# Side-chain changes in a minibinder against a Pisolithus SH3 domain-containing protein

Target, an SH3 domain-containing protein from Pisolithus: MADVDESTSLRVRSLYTYEAQRTEDLSFGENIVIEAHPSKSGGDWWYSTTANDGRSGFFPQTYVQVLEPVQATALYSYEGSGPDELSFNEGDVLTIVDRVESDWWRAERDGVVYAVPAAYMEVAEG

Starting binder, 91 residues: NKKLAELEKKLAKQAHTNARIGRYFKDKNISEKQKEELASLRKLFHFYFDTFRKLLKEGNDEEAEKLYEEMQRIYKEYMKVAKEVLKELNQ

This is the structural model for those sequences.
């Protein structure tokens, strides 16, 4: 805990499944959103104080991507194709947490990240 | 301009079709060269679509219409490449 920057809280998305290897580690699945505290020293291990199920622990920082959310408005209605896609109506405001890909963005709803069609989104700053 | 708004909606649907095809091939056993070619065309289409929307905001309707026609050529090429990749996958 001495190396944990408790004053800094970042929202991160897991890129890969991590299976805890120590009792102080946090296990998580791929593509979840958690709150994390970075290492003060810039080390490889970050700490989560809040997981969806109230668990906490250390994890490798290379397994997550720091999120910089933006708000976007849906230009058209969309019916998602499967559980990993988000359905939405024209005019809905979505929180977009990842725009790395040009085709599919990641939107968060209730702590879960979904794929949305980028072409259907208009980011608030135009 | 009602005409340009309809073209924008058509382009958004085409961009989504391109993205859907890309997702279909993501977990298929196709070559890295085939994946790269499909991705390059999707990226080019998306770049031009962003430019199209910018031209609309600037009121540059004539250039937007020219870009629309070029985007149709890119869309047709993407569909052609996707069909060729699908044919090879099914052999």
């Amino acid at each position: 805990m001495a190396d944990v920057d408790e004053s800094t809280s970042l929202r991160v998305r897991s890129l890969y499944t991590y299976e805890a290897q120590r009792t102080e580690d946090l296990s998580f699945g791929e593509n979840i959103v958690i709150e994390a505290h970075p290492s003060k020293s810039g080390g490889d291990w970050w700490y989560s104080t809040t997981a969806n199920d109230g668990r906490s622990g250390f994890f490798p920082q290379t397994y997550v991507q720091v999120l910089e959310p933006v708000q976007a408005t849906a230009l058209y209605s969309y019916e998602g194709s499967g559980p990993d896609e988000l359905s939405f109506n024209e005019g809905d405001v979505l929180t977009i947490v990842d725009r790395v890909e040009s085709d599919w963005w990641r939107a968060e709803r209730d702590g879960v990240v979904y794929a949305v069609p980028a072409a259907y989104m208009e980011v608030a700053e135009g | 301009n009602k005409k340009l708004a309809e073209l924008e909606k058509k382009l958004a649907k085409q961009a989504h079709t391109n993205a859907r095809i890309g997702r279909y091939f993501k977990d298929k056993n196709i070559s890295e060269k085939q994946k790269e070619e499909l991705a390059s065309l999707r990226k080019l289409f998306h770049f031009y679509f962003d430019t199209f929307r910018k031209l609309l905001k600037e009121g540059n309707d004539e250039e937007a219409e020219k870009l629309y026609e070029e985007m149709q050529r890119i869309y047709k090429e993407y569909m052609k490449v996707a069909k060729e990749v699908l044919k090879e996958l099914n052999q």

All structures and binding outcomes described here came from computation rather than experiment.

## K9M + R23E + F49A

With K9M + R23E + F49A, the binder's predicted hold on the target loosened. In the starting binder, K9 lay against target Y76, R23 formed salt bridges with target D84 and E85, and F49 rested on target A119. The mutant could not be placed reliably. Putting a carboxylate beside two acids was a plausible cause, although the changes were not separated.

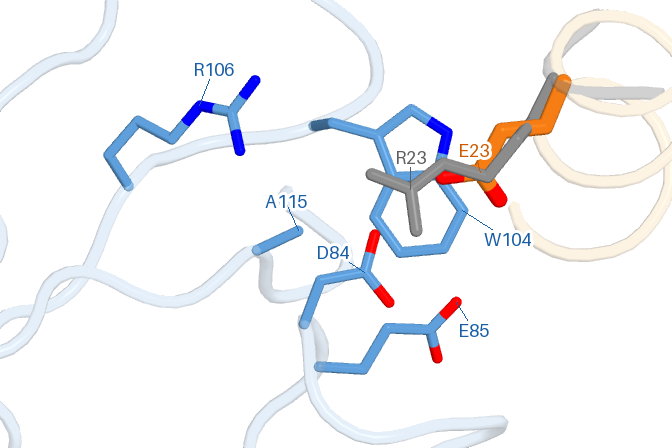
R23E, overlaid on the earlier design's pose near target D84, E85 and W104, with the old side chain gray, the new one orange and target residues blue. Each close-up shows one of several predicted models, with close polar atoms joined by dashes; the text counts only contacts that most of the models share.

## R53A

In terms of predicted binding, R53A made the binder inferior to the running best. R53, in the binder's second helix, had hydrogen-bonded to the backbone of target A119. Alanine cannot make that bond, and no dependable binding mode emerged, suggesting that the long polar side chain helped anchor this helix.

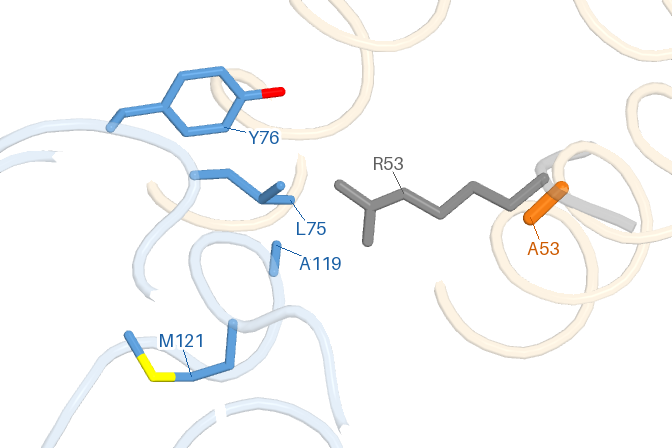
R53A with target L75, Y76, A119 and M121.

## K9E + R20E

The K9E + R20E mutant was predicted to bind less tightly than the running best. Binder R20 had hydrogen-bonded to target Y78, paired with E85 and leaned on W104, while binder K9 touched target Y76. The mutant's position was uncertain. Both changes reversed a positive charge, which probably suited this acidic surface poorly.

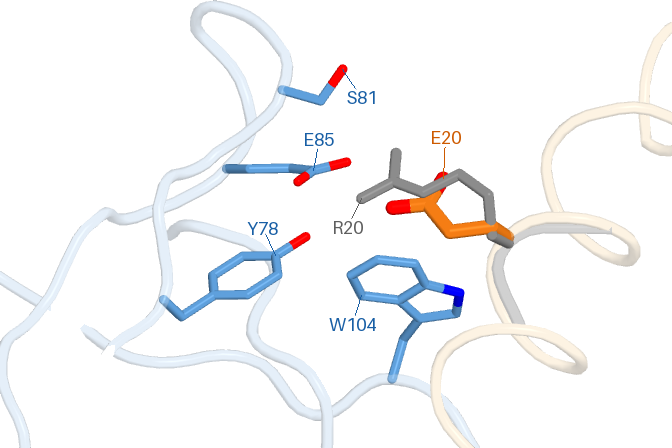
R20E, overlaid on the earlier design's pose near target Y78, S81, E85 and W104.

## R23K + F49W

With R23K + F49W, the modelled grip on the target weakened. Lysine kept the charge that binder R23 had offered target D84 and E85, while tryptophan enlarged the ring facing target A119. Crowding or altered salt-bridge geometry was possible, but without a reliable model of the complex neither could be established.

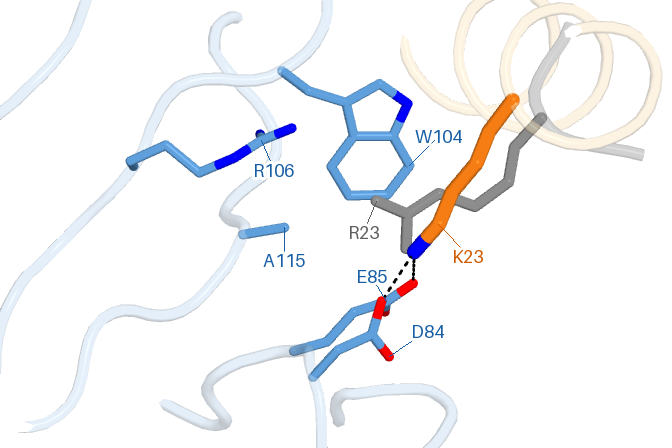
R23K with target D84, E85 and W104.

## A15R + A19G + R20G

For predicted binding, A15R + A19G + R20G left the binder behind the running best. Binder A15 had grazed target A119, A19 had nestled against target D103 and W104, and R20 had engaged target Y78, E85 and W104. No clear arrangement was found for the mutant. Two adjacent glycines removed contacting side chains and may also have destabilized the first helix.

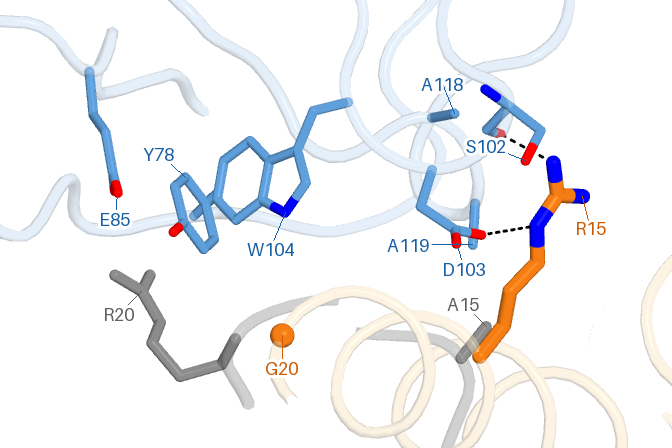
A15R and R20G with target Y78, E85, W104 and A119.

## R42S

The R42S mutant was predicted to bind far more tightly and became the running best. In the second helix, a salt bridge from binder R42 to target D103 gave way to a serine hydrogen bond with the same residue. Binder K57 also gained a salt bridge to target E122. The shorter side chain may have let the helix settle more favorably against the target.

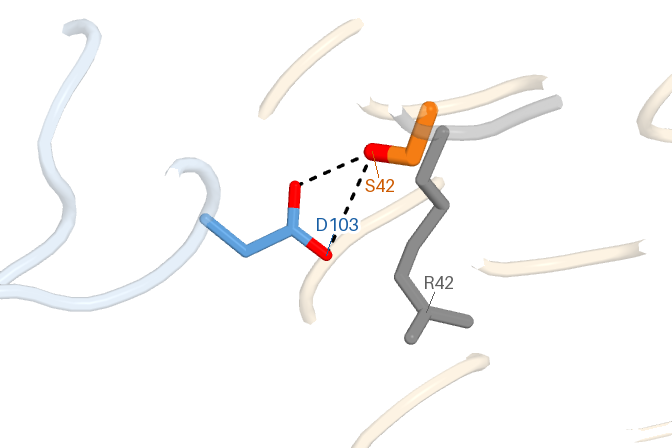
R42S with target D103.

## H16L

With H16L, the predicted hold tightened, and the change was carried forward. Histidine and leucine, in the binder's first helix, both lay against target Y78, W104, P117 and Y120. Because the partners were unchanged, the gain probably reflected a better match between a nonpolar side chain and this patch of rings.

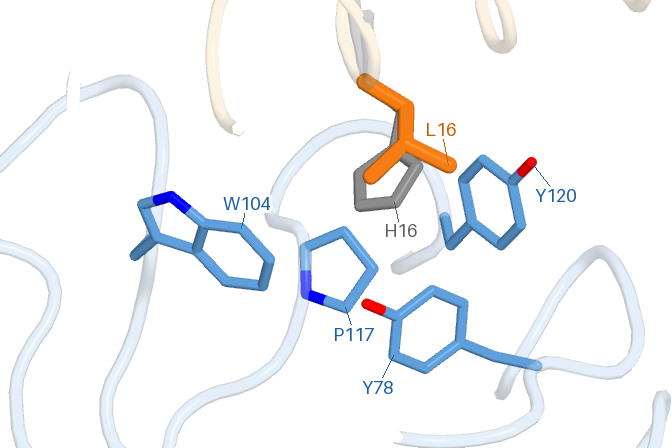
H16L with target Y78, W104, P117 and Y120.

## K9L + A12E

In computed binding, K9L + A12E made the binder far inferior to the running best. Binder K9 had contacted target Y76, and A12 had sat against target Y76 and Y120. The mutant had no trustworthy placement. A larger, charged residue may have fitted badly between the tyrosines, though K9L could also have contributed.

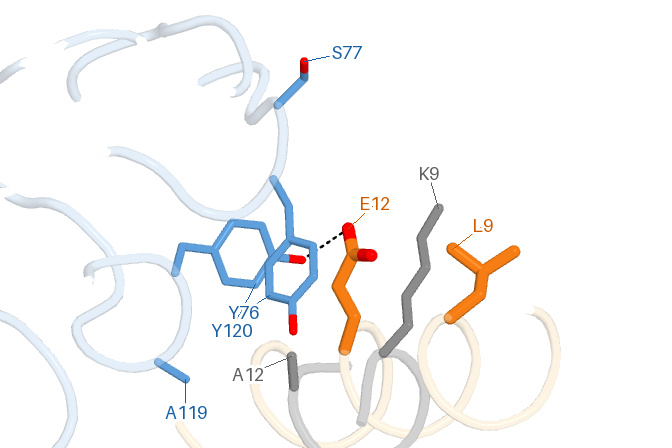
A12E and K9L with target Y76, A119 and Y120.

## E8K + R20K

The E8K + R20K mutant was expected to bind more tightly and became the running best. Binder K8 brushed target L75 as well as Y76. Binder K20 gave up arginine's bonds to target Y78 and E85, instead lying along Y78 and W104 and hydrogen-bonding to S81.

Elsewhere, binder H46 came against target D103, and binder R53 moved its backbone partner from target A119 to M121 while adding a salt bridge to E122. The gain could not be assigned to either change alone.

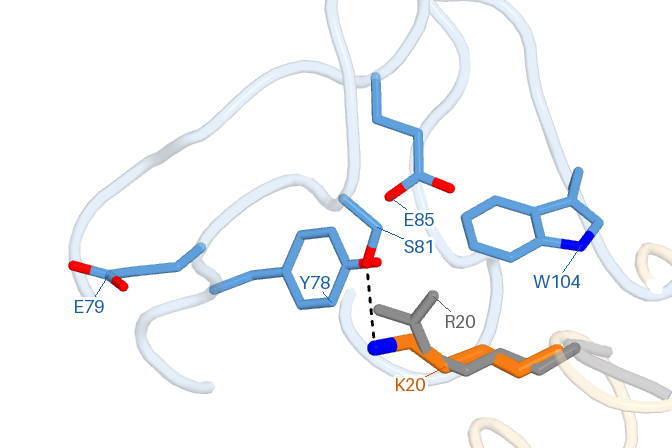
R20K with target Y78, S81, E85 and W104.

## K43N

With K43N, the predicted hold was essentially unchanged, and the change was not kept. Lysine had only skimmed target S102, whereas asparagine hydrogen-bonded to it. However, binder S42 and H46 lost their hydrogen bonds to this target loop, which may have offset the new one.

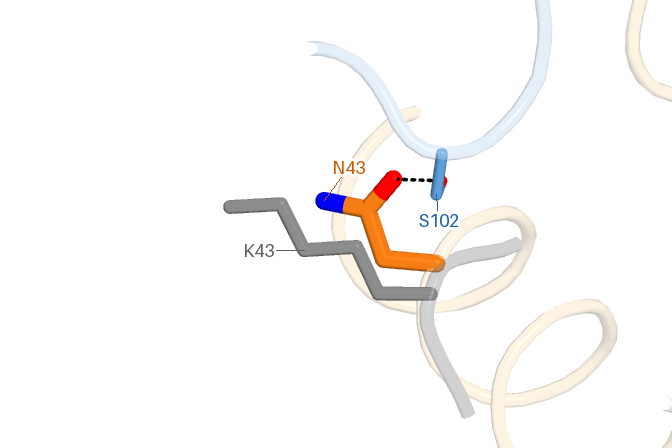
K43N with target S102.

## L16H

In terms of predicted binding, the reversion L16H made the binder inferior to the running best. Histidine hydrogen-bonded to target Y78 and touched W104 but lost leucine's contact with Y120, and binder K20 disengaged from target Y78 and S81. The result again pointed to nonpolar packing being worth more here than a hydrogen bond.

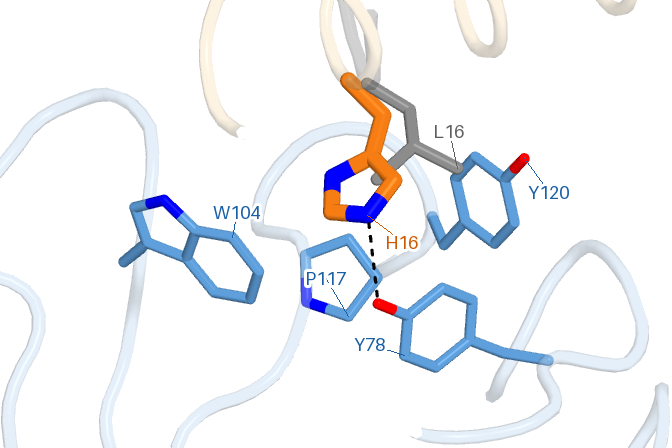
L16H with target Y78, W104, P117 and Y120.

## K57R

The K57R mutant was predicted to bind about as tightly as the running best and was not adopted. Arginine kept the salt bridge to target E122 and added one to E125. These charges near the end of the target chain were probably exposed to water, where an extra pairing tends to contribute little.

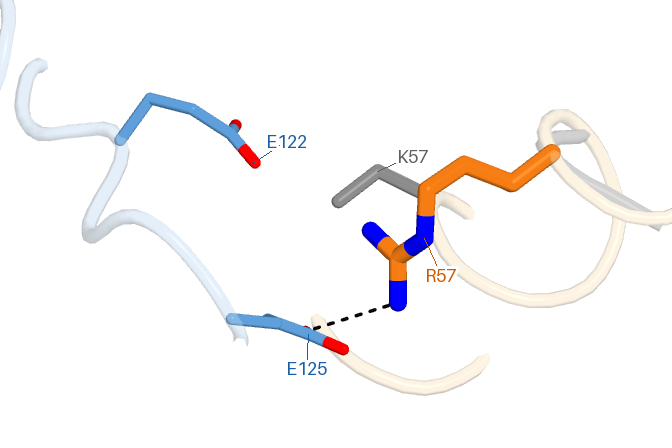
K57R with target E122 and E125.

## K8L

With K8L, the computed hold loosened. Lysine had lightly touched target L75 and Y76, while leucine reached only Y76. Binder S42 and H46 also lost hydrogen bonds to target D103. The slight local contacts did not readily explain the result, although positive charge may have helped against an acidic target.

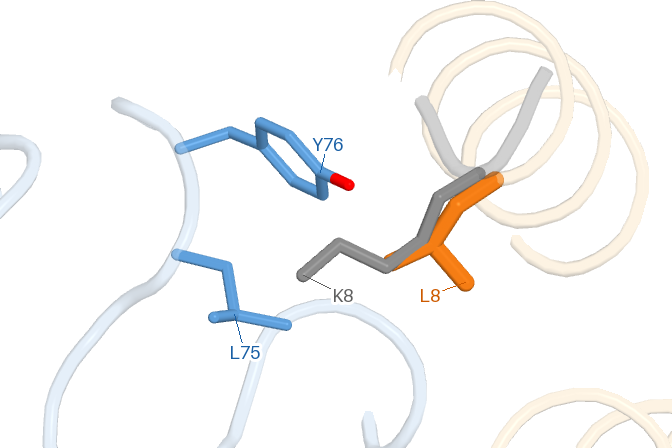
K8L with target L75 and Y76.

## K8M + S42H

For modelled binding, K8M + S42H put the binder below the running best. Methionine, like leucine, lost the touch on target L75. Histidine kept a hydrogen bond to target D103 and pressed against it, but binder K20 lost target Y78 and S81, and binder H46 lost its bond to the S102 backbone. Either added bulk at 42 or lost charge at 8 could have been responsible.

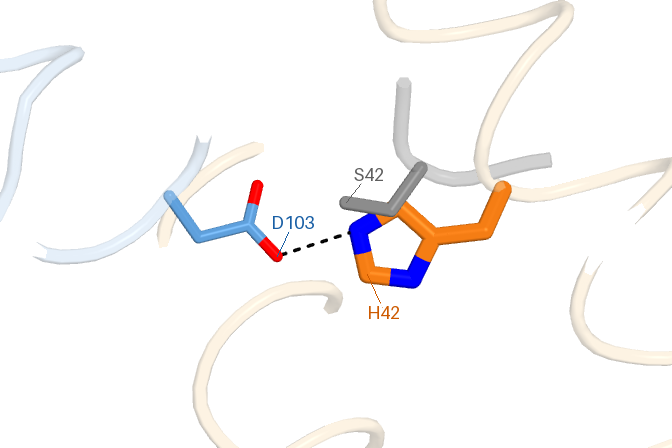
S42H with target D103.

## K13E + R23K + K57R

The K13E + R23K + K57R mutant was predicted to bind more tightly, and all three changes were kept. Binder position 13 remained marginal to target Y120. Binder K23 preserved the salt bridges to target D84 and E85 and the contact with W104, while R57 lost the salt bridge to target E122.

These contacts did not explain the gain. K57R alone had been neutral, and the other two changes were not separated. Lysine was evidently acceptable at 23, which cast suspicion on F49W in the earlier pairing, though the background differed.

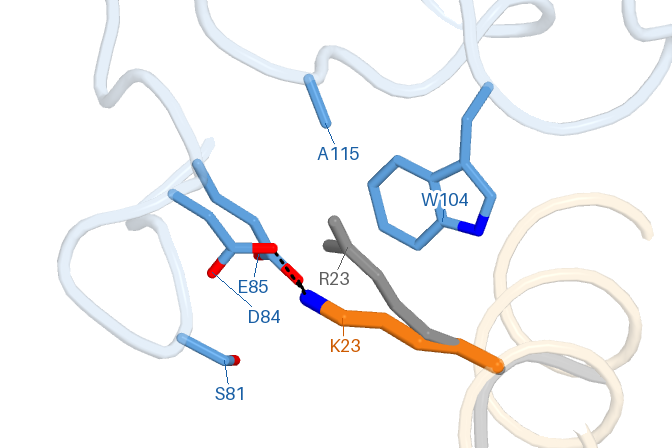
R23K with target D84, E85 and W104.

## F49Y

With F49Y, the predicted hold stayed about the same, and phenylalanine was retained. Tyrosine preserved the ring contact with target A119 and added a hydrogen bond to its backbone. The cost of taking the hydroxyl out of water may have cancelled that bond's benefit.

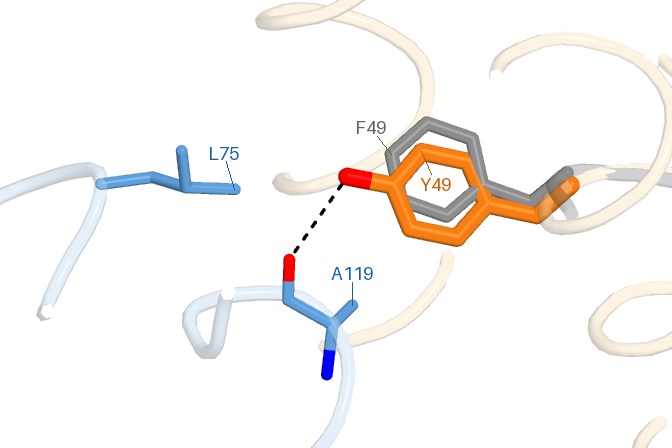
F49Y with target L75 and A119.

## A12K + A15V + A19G

In predicted binding, A12K + A15V + A19G made the binder far inferior to the running best. Binder K12 still met target Y76 and Y120 but lost A119, against which V15 now packed. Binder G19 kept the backbone hydrogen bond to target W104 but lost alanine's packing on D103 and W104. Binder K9 and K20 also left target Y76 and Y78, respectively. Together, the changes appeared to disturb the close fit of the first helix.

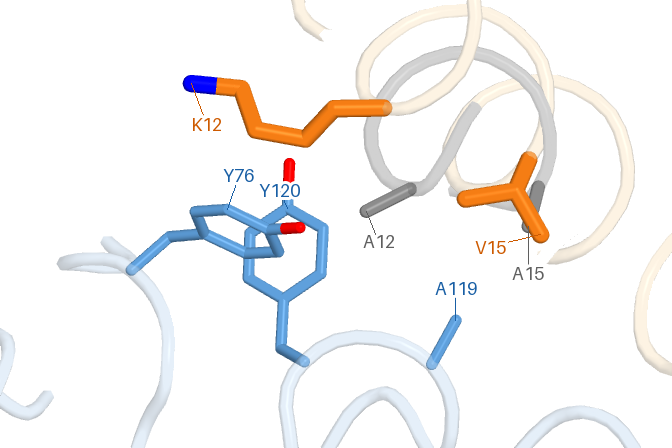
A12K and A15V with target Y76, A119 and Y120.

## Final design and target preferences

The best design combined E8K + K13E + H16L + R20K + R23K + R42S + K57R. It was predicted to bind far better than the start, with a confidently modelled interface.

Final sequence: NKKLAELKKKLAEQALTNAKIGKYFKDKNISEKQKEELASLSKLFHFYFDTFRKLLREGNDEEAEKLYEEMQRIYKEYMKVAKEVLKELNQ

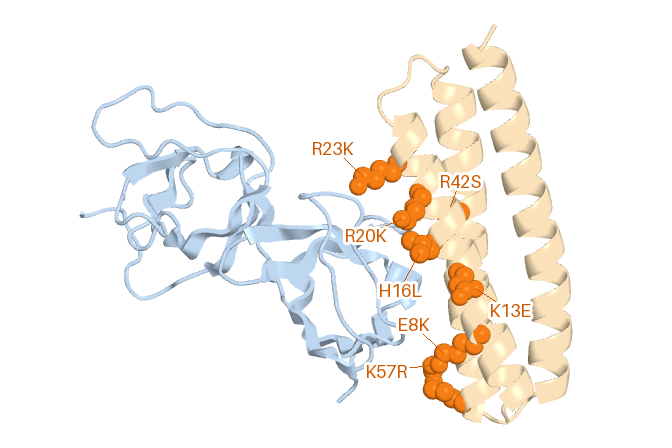
The whole final complex, with the target pale blue, the binder pale orange and side chains that differ from the start as orange spheres.

On the binder's first helix, the predictions favored nonpolar leucine at 16 against target Y78, P117 and Y120, flanked by alanines at 12 and 19. They favored positive side chains at 20, beside target Y78 and S81, and at 23, facing D84 and E85. Lysines at 8 and 9 covered target L75 and Y76.

On the second helix, they favored small, polar serine at 42, which joined H46 at the target's S102 and D103 loop. Phenylalanine or tyrosine at 49 suited target A119, and arginine at 53 reached the M121 backbone and E122.

The predictions disfavored arginine at 42, histidine at 16, leucine at 8 and alanine at 53. Acids at 20 or 23, large charged residues at 12 and glycine at 19 also looked unfavorable, although these were tested only in combinations. Extra polar bonds from 43, 49 or 57 brought no predicted gain on their own.